# Antibody Fv variants against 4a-hydroxytetrahydrobiopterin dehydratase

The target is 4a-hydroxytetrahydrobiopterin dehydratase from Bacteroidota: MWKESNNALYRKFEFKDFSEAFAFMTRVAMEAEKMNHHPRWTNVYNTVEVWLNTHDAGDTVTEKDHKLSARIDRLVKSE

The starting Fv, with its heavy (HC) and light (LC) chains each numbered sequentially: VH: QVQLVQSGAEVKKPGSSVKVSCKASGGSKYGLIIHWVRQAPGQGLEWMGGILLSTGAADYNQRFKGRVTITADESTSTAYMELSSLRSEDTAVYYCARPNLELPGSFAFAYWGQGTLVTVSS VL: DIVMTQTPLSLSVTPGQPASISCRSSQSLVGLDGENDLHWYLQKPGQSPQLLIYFASNRASGVPDRFSGSGSGTDFTLKISRVEAEDVGVYYCMQYLDSPYTFGQGTKLEIK

Every structure here is modelled, and every statement about binding is a prediction drawn from the modelled interface, not a measurement.

1. With HC T55D + LC V30P, computed binding goes down from the start, our first reference. The swaps sit in CDR-H2 and CDR-L1, but neither antibody is placed reliably on the target, so contacts cannot explain the drop.

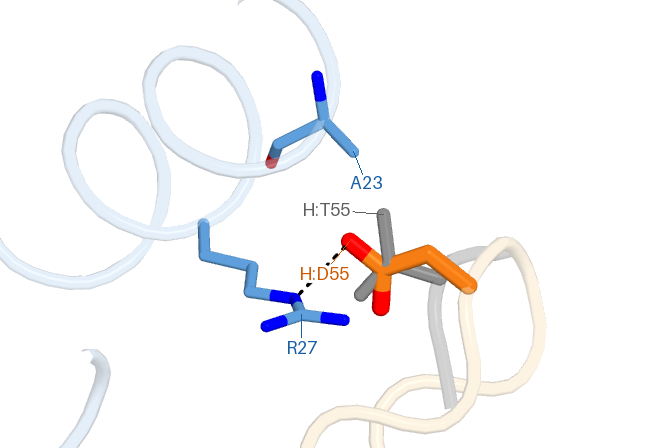
HC T55D near target A23 and R27 (blue), with the old side chain gray, the new one orange and the old binder laid onto the new pose. Dashes in these pictures mark polar contacts in a single prediction; the description keeps to bonds found in a majority of the models.

2. HC T55V + LC Y101F is less likely to bind, by the model. CDR-H2 and CDR-L3 each lose a hydroxyl, but without a dependable pose we cannot assign either one a partner.

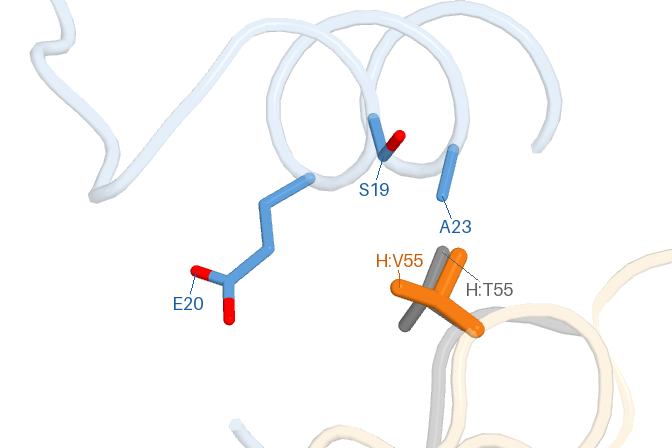
HC T55V near target S19, E20 and A23, with the old binder laid onto the new pose.

3. HC L52D + LC G31E lowers computed binding. Both swaps add negative charge, in CDR-H2 and CDR-L1, and the docking remains too uncertain to interpret.

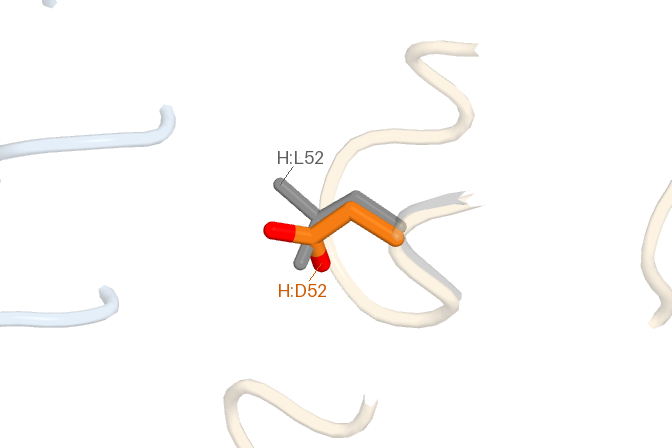
HC L52D, with the old binder laid onto the new pose and no target residue close enough to draw.

4. For HC G31Y + LC E35W, computed binding falls. Large aromatics in CDR-H1 and CDR-L1 leave the pose unresolved, and the start remains the reference.

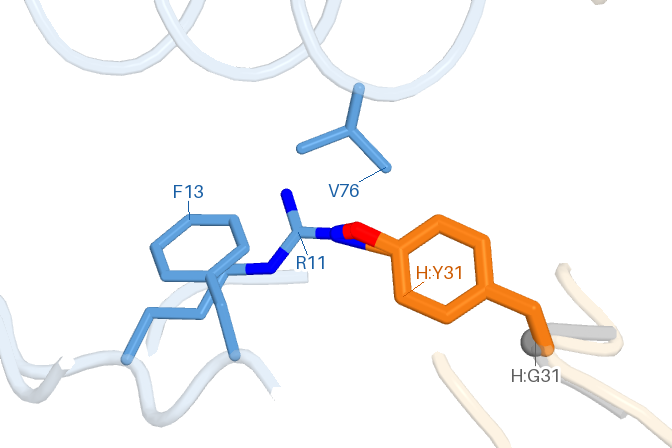
HC G31Y near target R11, F13 and V76, with the old binder laid onto the new pose.

5. HC P104G + LC L97E sends computed binding up sharply and becomes the reference. A credible pose appears, in which LC E97, in CDR-L3, forms salt bridges with target K34 and R71 and backbone hydrogen bonds to K67 and R71. An acid suits this basic, helical surface in a way leucine cannot. HC G104 only grazes target R74, though removing proline may let CDR-H3 settle differently. Either swap, or both, could account for the gain.

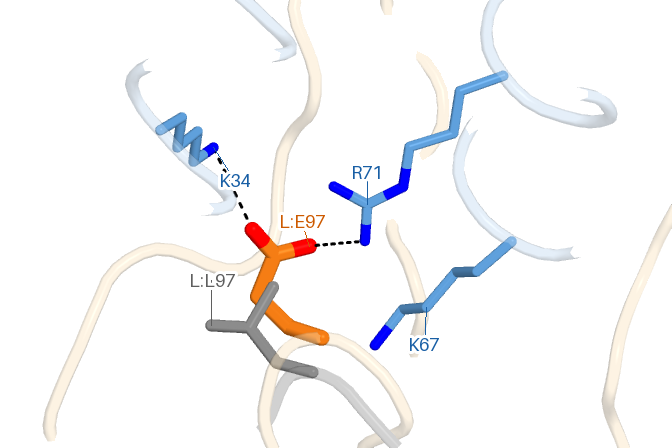
LC L97E with target K34, K67 and R71.

6. HC G31Y + LC F55M is far less likely to bind than the new reference, by the model, and has no clear pose. HC G31 had brushed target H66, while LC F55, in CDR-L2, lay against target R74. Methionine may be a poor substitute for a flat ring beside arginine, but the added tyrosine could also contribute.

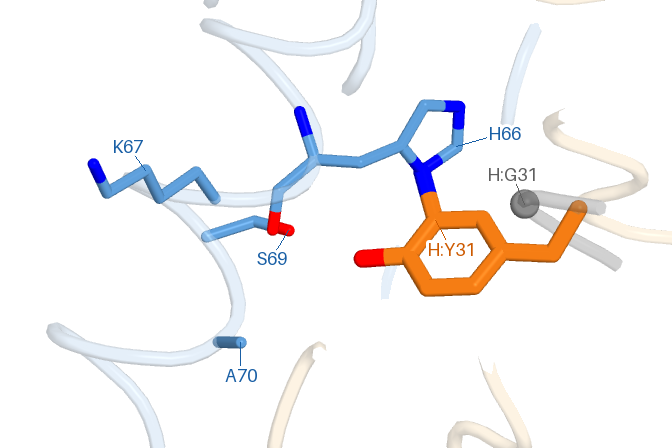
HC G31Y with target H66, K67, S69 and A70.

7. With LC Y96W + LC Y101S, computed binding drops steeply. In the reference, both CDR-L3 tyrosines hydrogen-bond to target E63 and K67, with LC Y96 reaching K67 through a backbone bond. The variant no longer docks reliably, perhaps because serine is too short to replace LC Y101 or tryptophan crowds the site.

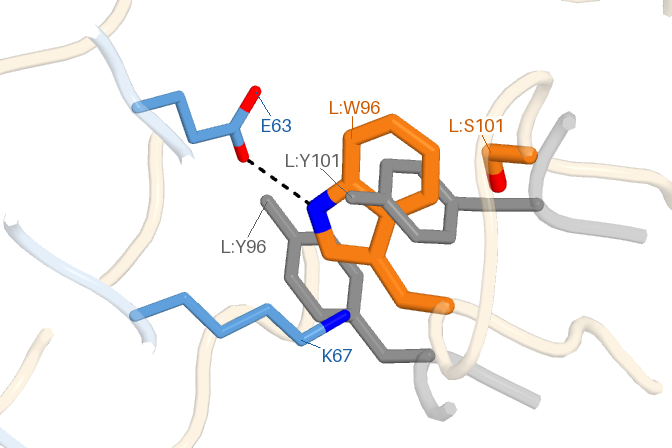
LC Y96W + LC Y101S with target E63 and K67.

8. LC L32A + LC F55Y takes computed binding far down and leaves the pose uncertain. LC L32, in CDR-L1, had rested on target M30 and E31, and LC F55 on target R74. Alanine plausibly gives up that CDR-L1 packing, although the new tyrosine hydroxyl cannot be ruled out.

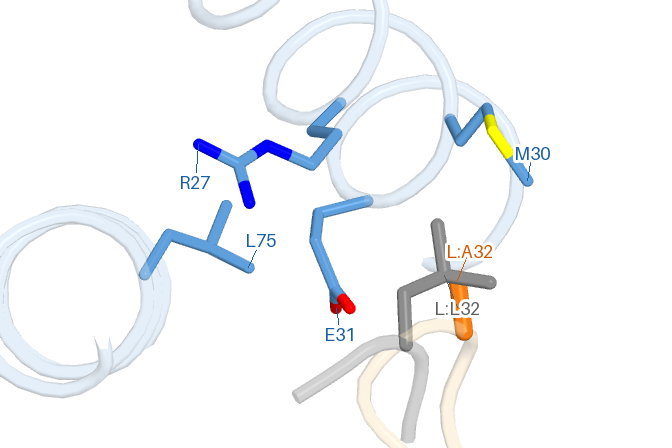
LC L32A with target R27, M30, E31 and L75.

9. LC Y96L + LC Y101Q makes binding much less likely, by the model. The tyrosine network around target E63 and K67 again gives way to an ill-defined pose. Glutamine can hydrogen-bond, but may lack the reach and rigidity of LC Y101; leucine's share of the loss is unknown.

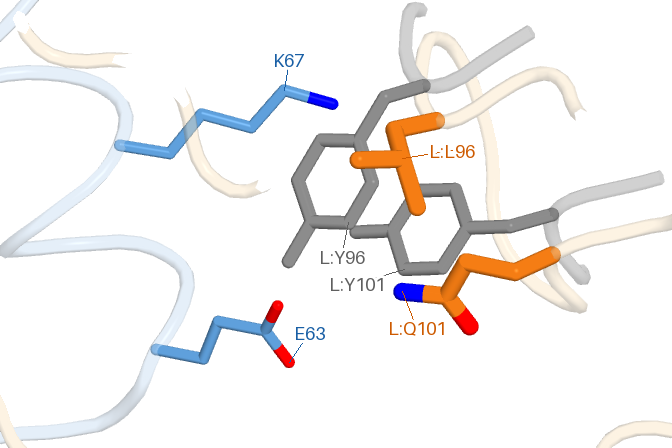
LC Y96L + LC Y101Q with target E63 and K67.

10. After HC F107S + LC L32G, computed binding goes down heavily. HC F107, in CDR-H3, had lain along target H66, K67 and A70, and LC L32 against target M30 and E31. Stripping two hydrophobic side chains at once probably explains why no convincing pose remains.

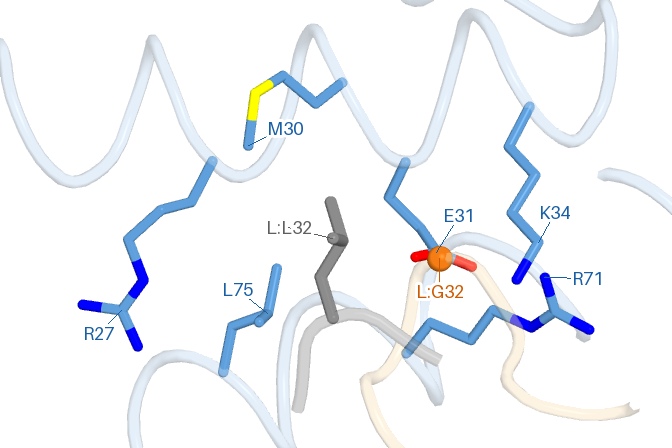
LC L32G laid onto the earlier design's pose, near target M30, E31, K34 and L75.

11. HC G31H + HC L52I is much less likely to bind, by the model, and its placement is unreliable. HC L52 had nestled against target V61, T62 and H66, with HC G31 at the edge of H66. Isoleucine branches closer to the backbone and may fit that spot poorly, or the added histidine may disturb it.

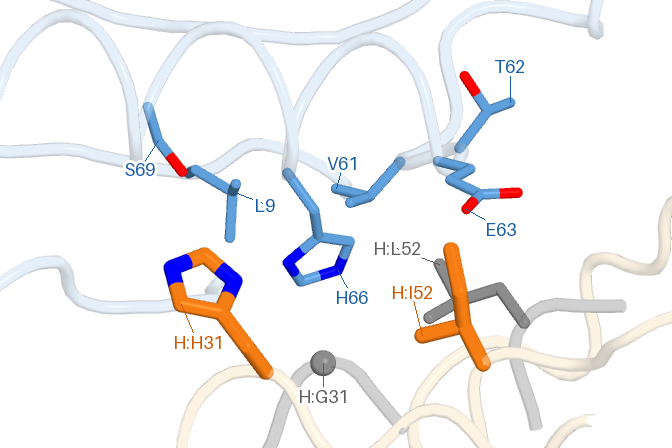
HC G31H + HC L52I with target V61, T62, E63 and H66.

12. With LC G31L + LC E35A, computed binding goes up, and both CDR-L1 swaps pass into the reference. LC G31 only skimmed target K34; leucine skims K34 and R71. LC A35, like the glutamate before it, hardly reaches target R74, and HC G105 loses its backbone hydrogen bond to that arginine. These contacts do not explain the gain.

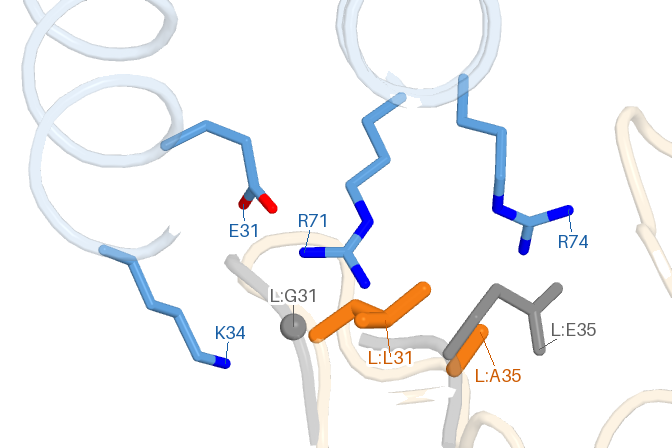
LC G31L + LC E35A with target E31, K34, R71 and R74.

13. LC D33H + LC E97W brings a large fall in computed binding, with no trustworthy pose. LC D33 had formed a salt bridge with target R74, and LC E97 one with target R71. Removing both acids likely spoils the charge match to this helix, and tryptophan adds bulk as well.

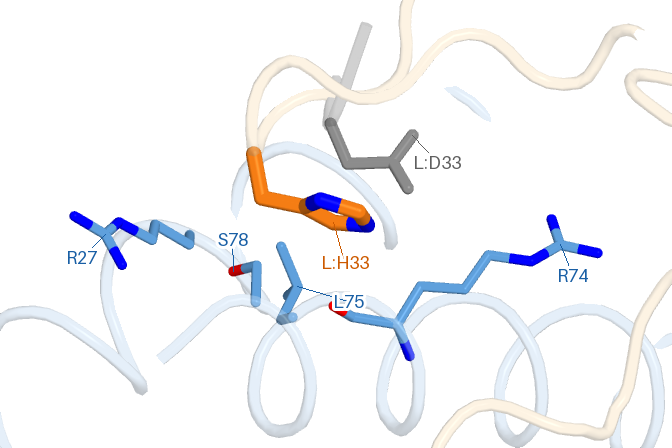
LC D33H with target R27, R74, L75 and S78.

14. For HC Y30R + LC F55Y, computed binding goes down, though the pose holds. In CDR-H1, tyrosine's packing against target H66 is traded for an arginine hydrogen bond to the backbone of target W2. LC Y55 still lies against target R74, so the lost H66 contact is the more visible suspect.

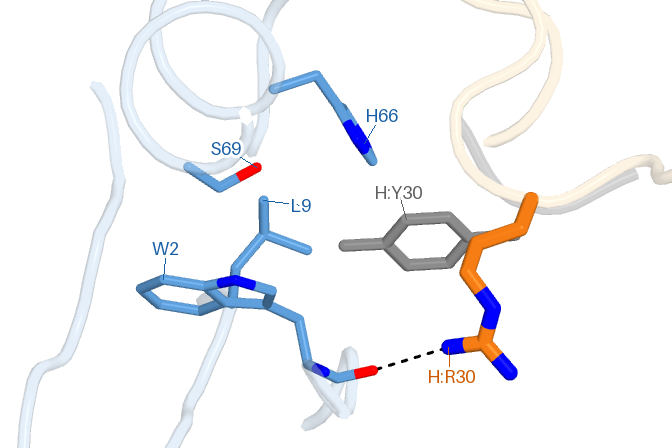
HC Y30R with target W2, L9, H66 and S69.

15. HC F107T + LC F55Y is far less likely to bind, by the model, and loses its defined pose. Design 14 kept both the pose and the target R74 contact with LC Y55, which points toward the HC swap. Threonine is probably too small to cover target H66, K67 and A70 as phenylalanine does.

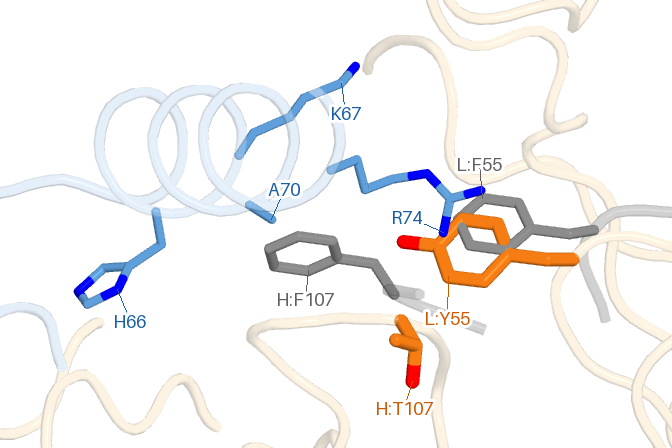
HC F107T + LC F55Y with target H66, K67, A70 and R74.

16. HC Y30N + HC G31K reduces computed binding. Asparagine finds no lasting partner where tyrosine met target H66, though HC K31 now leans on that histidine. LC Y101 also stops packing against target E63, while HC D59 is no longer close to that like charge. The lost aromatic packing seems to outweigh any relief.

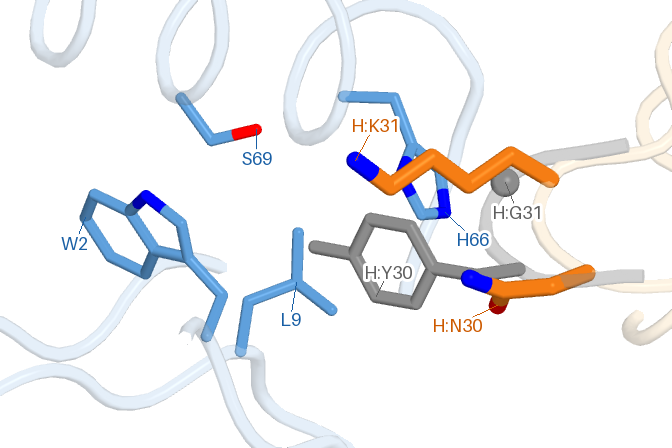
HC Y30N + HC G31K with target W2, L9, H66 and S69.

17. HC T55S + LC L32F leaves computed binding about level, so the reference stands. Serine keeps threonine's hydrogen bond to the target V61 backbone but gives up the packing there. LC F32 retains target M30 and E31, adding contact with K34 and a backbone hydrogen bond to E31. The swaps may each be neutral, or may cancel.

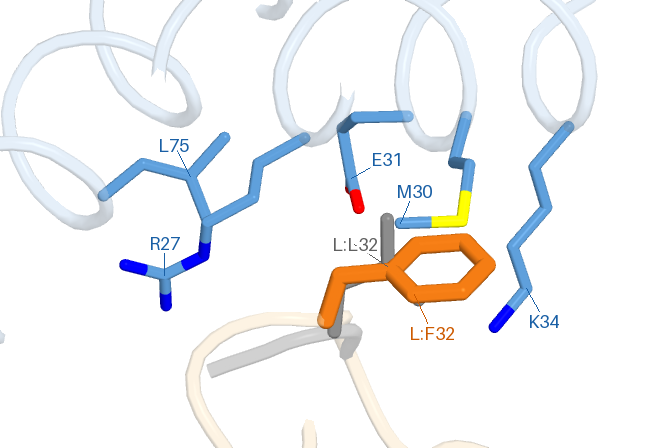
LC L32F with target M30, E31, K34 and L75.

18. LC L32I + LC Y96D is more likely to bind, by the model, and becomes the reference. Isoleucine keeps target M30 and E31, reaches L75 and gains a backbone hydrogen bond to E31. LC D96 exchanges tyrosine's hydrogen bond to target E63 and packing on K67 for a K67 salt bridge. It keeps its backbone bond to K67, while LC E97 loses its own. Fuller packing and charge pairing are both plausible causes, and this design does not separate them.

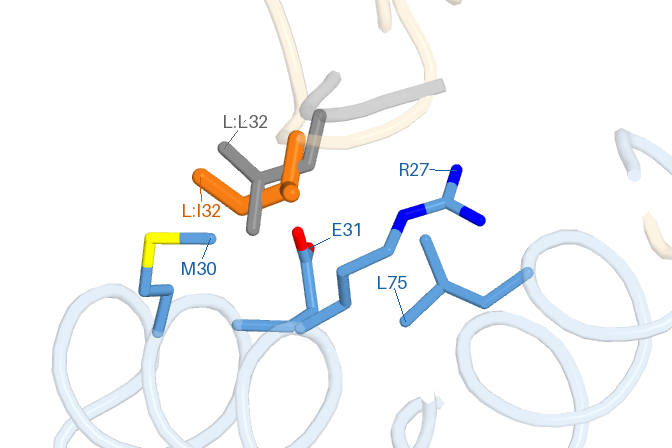
LC L32I with target R27, M30, E31 and L75.

Design 18 is the best overall, carrying HC P104G + LC G31L + LC L32I + LC E35A + LC Y96D + LC L97E. Its computed binding is far above the start's, and its interface is predicted with moderate confidence.

Its sequence: VH: QVQLVQSGAEVKKPGSSVKVSCKASGGSKYGLIIHWVRQAPGQGLEWMGGILLSTGAADYNQRFKGRVTITADESTSTAYMELSSLRSEDTAVYYCARPNLELGGSFAFAYWGQGTLVTVSS VL: DIVMTQTPLSLSVTPGQPASISCRSSQSLVLIDGANDLHWYLQKPGQSPQLLIYFASNRASGVPDRFSGSGSGTDFTLKISRVEAEDVGVYYCMQDEDSPYTFGQGTKLEIK

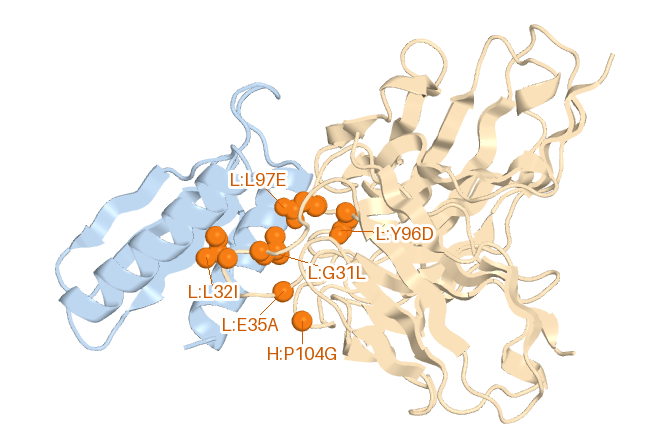
The final complex, with the target pale blue, the binder pale orange and side chains that differ from the start as orange spheres.

The predictions favor acids facing the target's basic helices: LC D33 at R74, LC D37 at R71, LC D96 at K67 and LC E97 at K34. Around these they favor aromatics, with HC F107 across target H66, K67 and A70, HC Y30 on H66, LC F55 on R74 and LC Y101 hydrogen-bonding to E63 and K67. LC position 32 suits a sizeable hydrophobic side chain against target M30 and E31. The target's V61 and T62 loop is met by HC L52 and a small hydroxyl side chain at HC position 55, and the best designs all have glycine at HC position 104.

The predictions argue against shrinking HC F107 or LC position 32, replacing HC Y30, LC F55 or LC Y101, enlarging HC G31, or removing the salt-bridging acids. Because every swap comes paired with another, these preferences for single positions remain inferences.